The target was the HEXXH motif-containing protein from Thalassobaculum litoreum.

Target sequence: MLNDILDARAVRIDDADVYFSPWRGTARPASGFLHAVFVFSIVMQFLKTAYLAGKEQGGSLEDRIRLEQARLEHAVDGTTQLIKRIGLDWLENLVFDNLNRALQEVRQHG

Starting minibinder sequence: MSKIVLEAFYIVMKDQLKIVKKAKSPKARKKLIDAFLQQKELAESLGAKELDKLFSKIEKNKGDYKKFIKSLEKAIDLMEKEL

Structure prediction before any mutation:
Amino acid sequence: MLNDILDARAVRIDDADVYFSPWRGTARPASGFLHAVFVFSIVMQFLKTAYLAGKEQGGSLEDRIRLEQARLEHAVDGTTQLIKRIGLDWLENLVFDNLNRALQEVRQHG
Amino acid sequence: MSKIVLEAFYIVMKDQLKIVKKAKSPKARKKLIDAFLQQKELAESLGAKELDKLFSKIEKNKGDYKKFIKSLEKAIDLMEKEL
Repeated sequence: MLNDILDARAVRIDDADVYFSPWRGTARPASGFLHAVFVFSIVMQFLKTAYLAGKEQGGSLEDRIRLEQARLEHAVDGTTQLIKRIGLDWLENLVFDNLNRALQEVRQHG
Repeated sequence: MSKIVLEAFYIVMKDQLKIVKKAKSPKARKKLIDAFLQQKELAESLGAKELDKLFSKIEKNKGDYKKFIKSLEKAIDLMEKEL
């Protein structure tokens, strides 16, 4: 699905726009990069929910949250550039709504 | 649209299974199970209503860690066959 959409537009998103993936530590095709951003945005939301429920500090969960926060923050500019080049509003909304939820500070209330 | 979300949740749930399996205490297990089940609303908001049955089956076992793990593993296997 995502690969097919990008392939239909790929002539204008060629190899010169290879995107660095913080999860792989190397440059990736546009479709692989966006898929990782979406997947790890969901992972991050889970990690933050679990962290708040247990209110753990300094544990392996907190370390994983810091790692994924840094990776997602590193990917923001590439995501922004690529989504603008693709120009599909539904894909832009899907990716950025999820990414913004993942990067939001968690409200301490309870 | 929903296939993109389904593929993402398949990958996510495999990672989450690993995290939940590392939990040692009943308190840690309960919080991870509860966090997992809250994703039902996220999946719905992302257009993946096909996951509702899977989440509901897993939710029936929220009070039994071993049964929760088995039902999560079964759900991942079913998603793999559909994808």

All structures were modeled, and the effects on binding are estimates that have not been tested experimentally.

The first trial put phenylalanine in place of the binder's Ile4 and glycine in place of Ala8, both in helix 1. Ile4 had rested against target Met1 and Leu2, and Ala8 against target Phe38. The predicted effect was positive, and this design became the current lead. Phe4 reached target Leu2, His35, Phe38 and Leu94, while Gly8 made a backbone hydrogen bond to His35. The larger ring probably filled this mostly hydrophobic patch better.

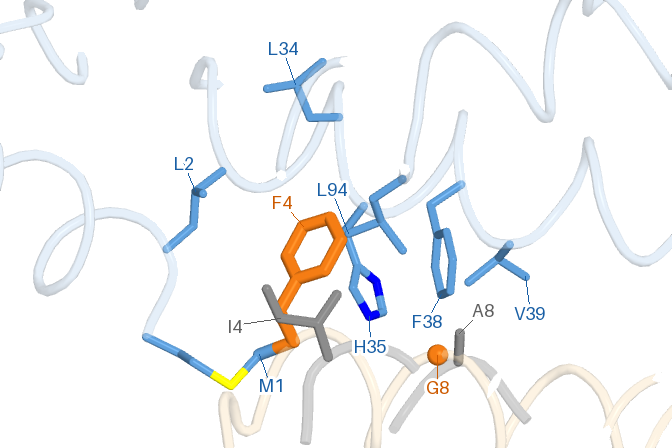
Phenylalanine in place of Ile4 and glycine in place of Ala8, with old side chains gray, new ones orange, and target residues including His35 and Phe38 blue. The close-ups each come from a single predicted structure, whose polar contacts are dashed; some don't hold up in repeat predictions, and the text doesn't count them.

The second trial restored alanine in place of Gly8, whose only contact was the backbone bond to target His35. Predicted affinity was higher, and the mutation was kept. Ala8 retained the bond and laid its methyl against target His35 and Phe38, probably steadying the helix too. Phe4 was now the only difference from the start, so it was favorable by itself.

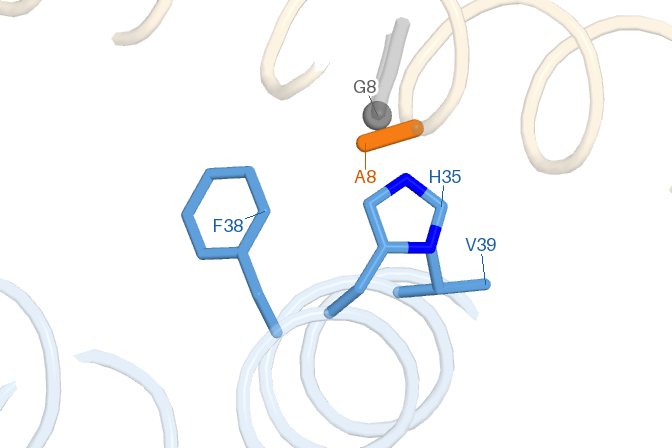
Alanine in place of Gly8, beside target His35, Phe38 and Val39.

Next came valine in place of Ile19, a helix 1 residue that touched target Phe46 and Leu47 and made a backbone hydrogen bond to Gln57. Predicted affinity was essentially unchanged, so Ile19 stayed. Valine kept the Phe46 and Gln57 interactions, suggesting that the lost Leu47 contact mattered little.

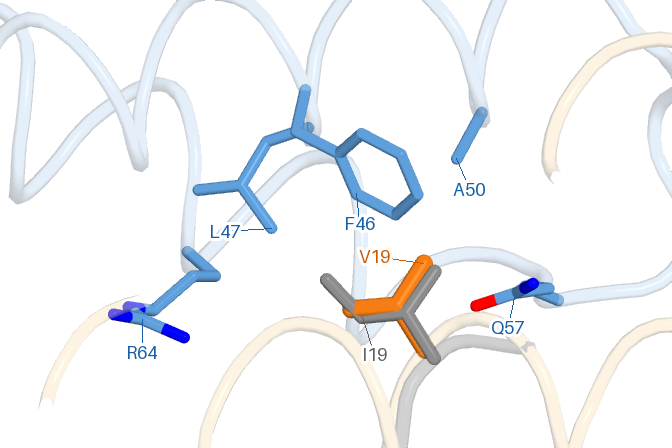
Valine in place of Ile19, near target Phe46, Leu47 and Gln57.

In helix 2, methionine went in place of Leu32 and alanine in place of Leu42. Leu32 had covered target Phe46, Thr49 and Ala50, and Leu42 target Phe38 and Ile42. The calculation strongly disfavored the pair. The binder shifted, with Met32 holding only target Ala50 and Ala42 making no lasting contact. Thinner hydrophobic packing at either site could have been responsible.

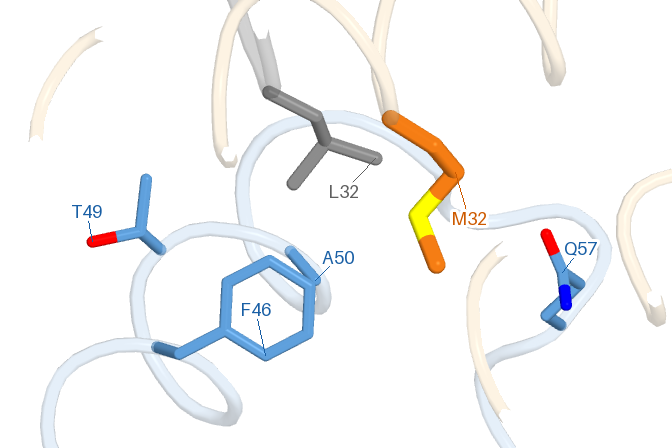
Methionine in place of Leu32, with target Phe46, Thr49 and Ala50.

The fifth trial placed leucine in place of Ala35 and methionine in place of Phe36, also in helix 2. Ala35 had sat against target Phe46 and Thr49, while Phe36 only grazed Phe46. A large predicted loss followed. The binder docked differently, with Leu35 on target Ala53 and Gly54 and Met36 lacking a stable partner. There may have been no room for leucine in the original arrangement.

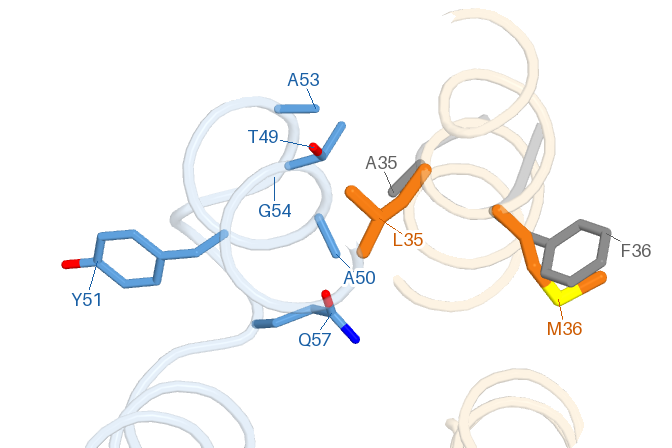
Leucine in place of Ala35 and methionine in place of Phe36 near target Ala53 and Gly54, with the old binder overlaid on the new pose.

Leucine in place of Ile19 was then combined with glutamine in place of Ala28. Ile19 had engaged target Phe46, Leu47 and Gln57, while Ala28, in helix 2, brushed target Ala53 and Glu56. This variant was expected to be a weaker binder. It moved on the surface, leaving Leu19 with only target Phe46 and Gln28 just reaching target Gly54. Losing the Gln57 bond, which valine had preserved, may have contributed.

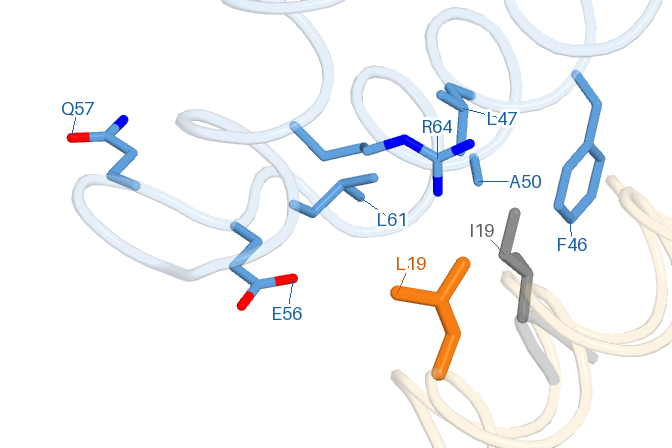
Leucine in place of Ile19, among target Phe46, Leu47 and Gln57.

The seventh trial put tryptophan in place of Gln16, which lay against target Phe46 from helix 1. Predicted affinity was much lower. Trp16 met target Ala50 instead, and the displaced binder lost the backbone bonds from Phe4 and Ala8 to target His35. The indole was probably too bulky for the space beside Phe46.

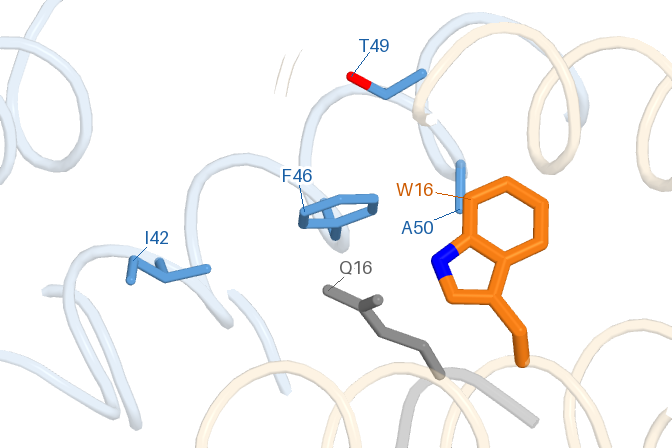
Tryptophan in place of Gln16, with target Phe46 and Ala50.

The eighth trial introduced valine in place of Ala8 and leucine in place of Ser25. Ala8 had touched target His35 and Phe38, and Ser25, in the loop between the helices, had hydrogen-bonded to target Glu56. The calculation favored the pair, which joined Phe4 in the current lead. Val8 additionally reached target Val39, while Leu25 kept the backbone bond to Glu56 and traded serine's side-chain bond for packing. Either added nonpolar contact could explain the predicted gain. Binder Ser2 also acquired a backbone bond to target Asp7.

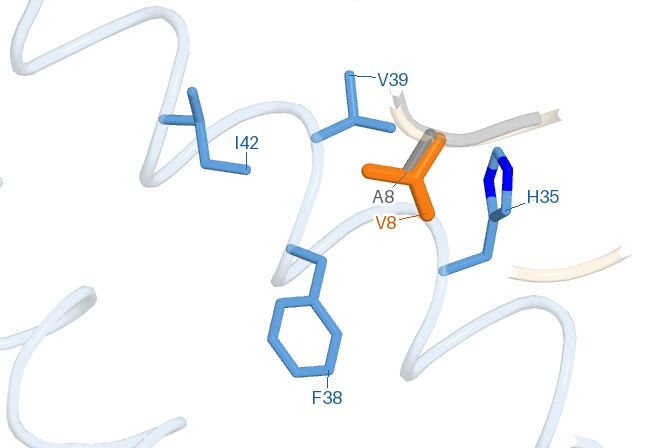
Valine in place of Ala8, facing target His35, Phe38 and Val39.

Glutamate in place of Leu25 came next, with tyrosine in place of Phe36. Leu25 had leaned on target Glu56, and Phe36 had skimmed target Phe46. The predicted effect was strongly negative. The binder shifted and Glu25 made no steady contact, while Tyr36 remained marginal. Repulsion between Glu25 and target Glu56 was a plausible cause, though the tyrosine could not be excluded.

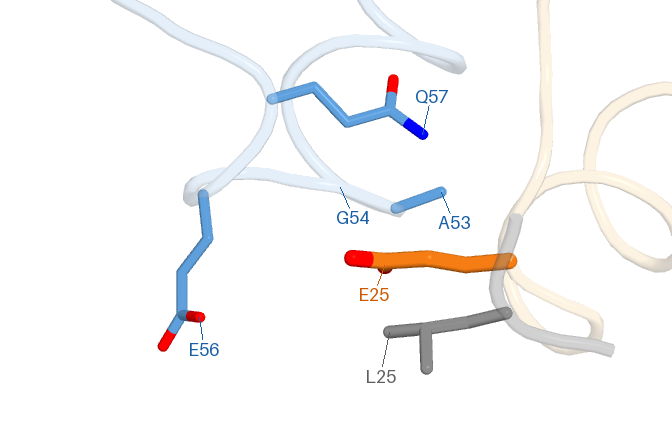
Glutamate in place of Leu25, near target Glu56 and Gln57.

The tenth trial put aspartate in place of Lys22, in helix 1, and methionine in place of Phe36. Lys22 had lain along target Gln57, with Phe36 at the fringe of target Phe46. Predicted affinity fell sharply. The binder could not be placed reliably, so no contacts were available to explain the result.

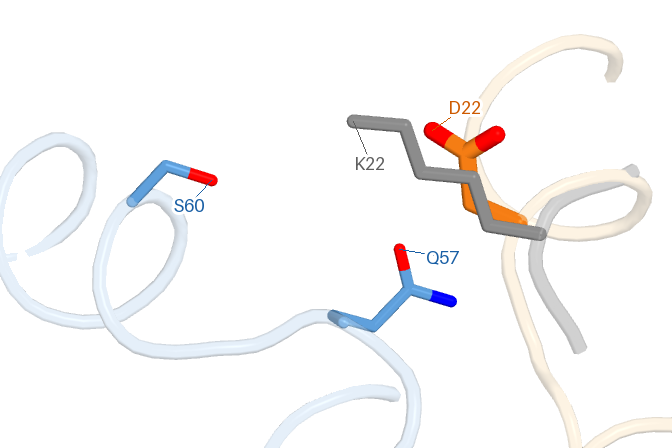
Aspartate in place of Lys22, overlaid on the earlier pose beside target Gln57 and Ser60.

Valine in place of Leu25 was paired with leucine in place of Ser45. Leu25 had contacted target Glu56, while Ser45, in helix 2, touched target Leu94 and made a backbone bond to Arg9. The result was a large predicted loss, with no dependable binding geometry. Crowding at position 45 or a β-branched residue straining the loop were possible reasons.

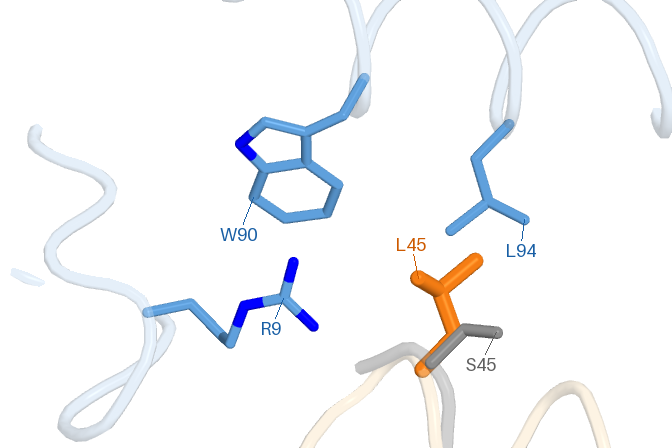
Leucine in place of Ser45, overlaid on the earlier pose with target Arg9, Trp90 and Leu94.

The twelfth trial used isoleucine in place of Leu32 and leucine in place of Phe36. Leu32 had spanned target Phe46, Thr49 and Ala50, whereas Phe36 scarcely reached Phe46. The variant was expected to be a far weaker binder, and its placement was uncertain. Both mutations preserved hydrophobicity, suggesting that shape mattered at one or both sites.

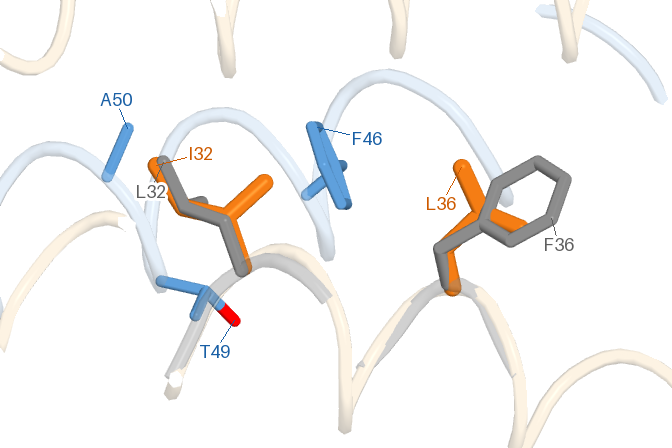
Isoleucine in place of Leu32 and leucine in place of Phe36, overlaid on the earlier pose with target Phe46, Thr49 and Ala50.

Valine was then tried in place of Lys31, a helix 2 residue resting on target Ala53. It was heavily disfavored by the calculation. Val31 met target Ala50 and Gly54 in a shifted complex, and distant Phe4 lost target Leu34. A short, branched side chain probably suited the helix less well and could not mimic lysine's long aliphatic stem.

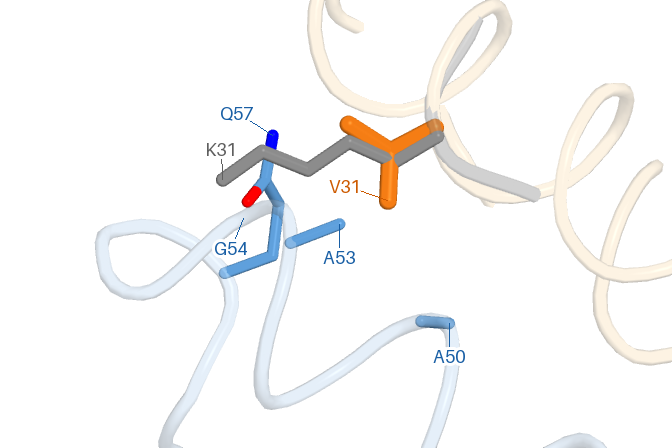
Valine in place of Lys31 near target Ala50, Ala53 and Gly54, with the old binder overlaid on the new pose.

Two loop mutations followed: asparagine in place of the binder's Met1, which grazed target Asp7, and arginine in place of Lys24, which had a backbone bond to target Glu56. Predicted affinity was far lower. No trustworthy complex emerged, and the old contacts did not explain so large an effect.

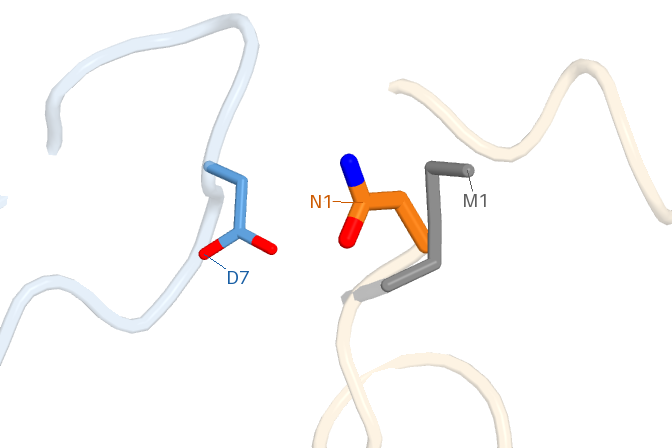
Asparagine in place of binder Met1, overlaid on the earlier pose beside target Asp7.

The fifteenth trial put valine in place of Gln16 and threonine in place of Ile19. Both originals had touched target Phe46, and Ile19 also Leu47 and Gln57. The predicted effect was negative. Both replacements contacted only Phe46, and the binder moved. Two residues with modest helix propensity may have loosened helix 1.

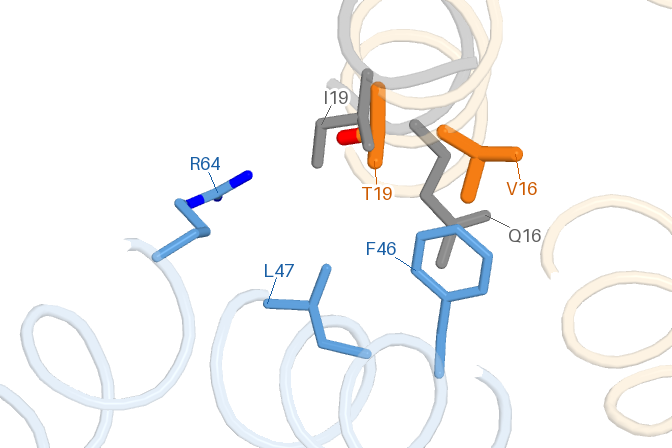
Valine in place of Gln16 and threonine in place of Ile19 near target Phe46 and Leu47, with the old binder overlaid on the new pose.

Leucine in place of Gln16 was tested with lysine in place of Ala28. The old residues had sat against target Phe46 and Ala53, respectively. The calculation gave a large predicted loss. Leu16 kept Phe46, but Lys28 lay against target Glu56, and the repositioned binder lost its Ser2 bond to target Asp7. Lysine may have been too long for alanine's site, as glutamine may have been earlier.

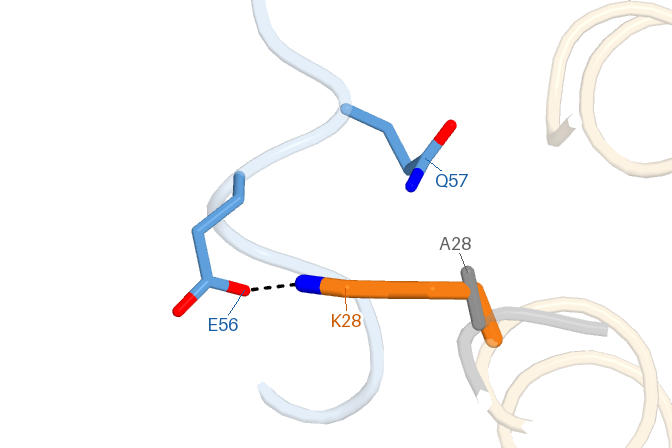
Lysine in place of Ala28 near target Glu56 and Gln57, with the old binder overlaid on the new pose.

The seventeenth trial put histidine in place of Glu7, which touched target His35 from helix 1. The predicted effect was about neutral, and the current lead stood. His7 added a hydrogen bond to His35, perhaps offset by the loss of Val8's backbone bond to the same residue.

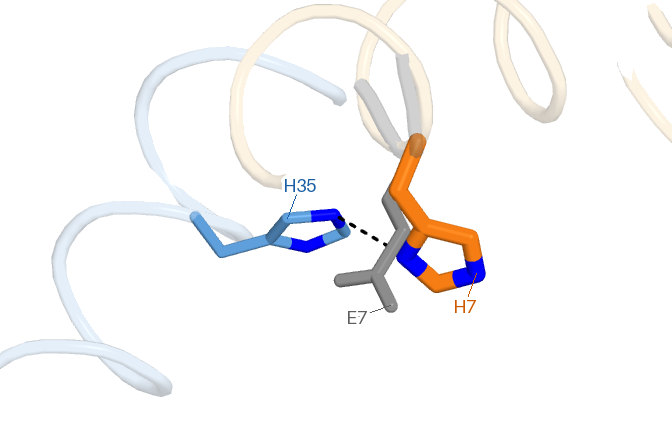
Histidine in place of Glu7, beside target His35.

The best design was that of the eighth trial, carrying Phe4, Val8 and Leu25. Its predicted affinity was far higher than the starting design's, and its interface was modeled with confidence.

Final sequence: MSKFVLEVFYIVMKDQLKIVKKAKLPKARKKLIDAFLQQKELAESLGAKELDKLFSKIEKNKGDYKKFIKSLEKAIDLMEKEL

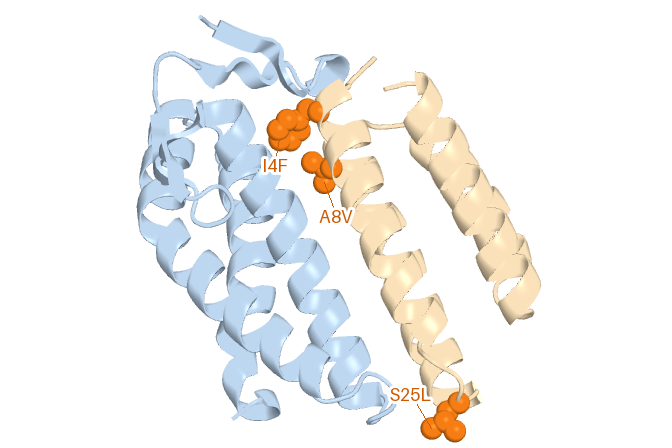
The final complex, with the target pale blue, the binder pale orange, and side chains that differ from the start as orange spheres.

Overall, the predictions favored a closely fitted, largely hydrophobic face on two helices. At one end, they preferred an aromatic ring at binder position 4, against target Ile5, Leu34, His35 and Phe38, and a small aliphatic residue over glycine at 8. Binder Ile11, Val12, Leu42 and Leu46 continued the packing, and Asp15 formed a salt bridge with target Arg64. Target Phe46 was enclosed by binder Gln16, Ile19, Val20, Leu32 and Ala35, with valine tolerated at 19. Beside target Glu56, the favored designs had uncharged serine or leucine at 25 and kept the loop's backbone bond.

The clearest things to avoid were tryptophan at 16 and valine at 31, each disfavored alone. Evidence from paired mutations was less certain, but argued against enlarging Ala28, Ala35 or Ser45, trimming Leu42, reshaping Leu32, or placing acids at 22 or 25. Every variant that replaced Phe36 also had much lower predicted affinity despite that residue's slight target contact, so it may have supported the binder's own fold.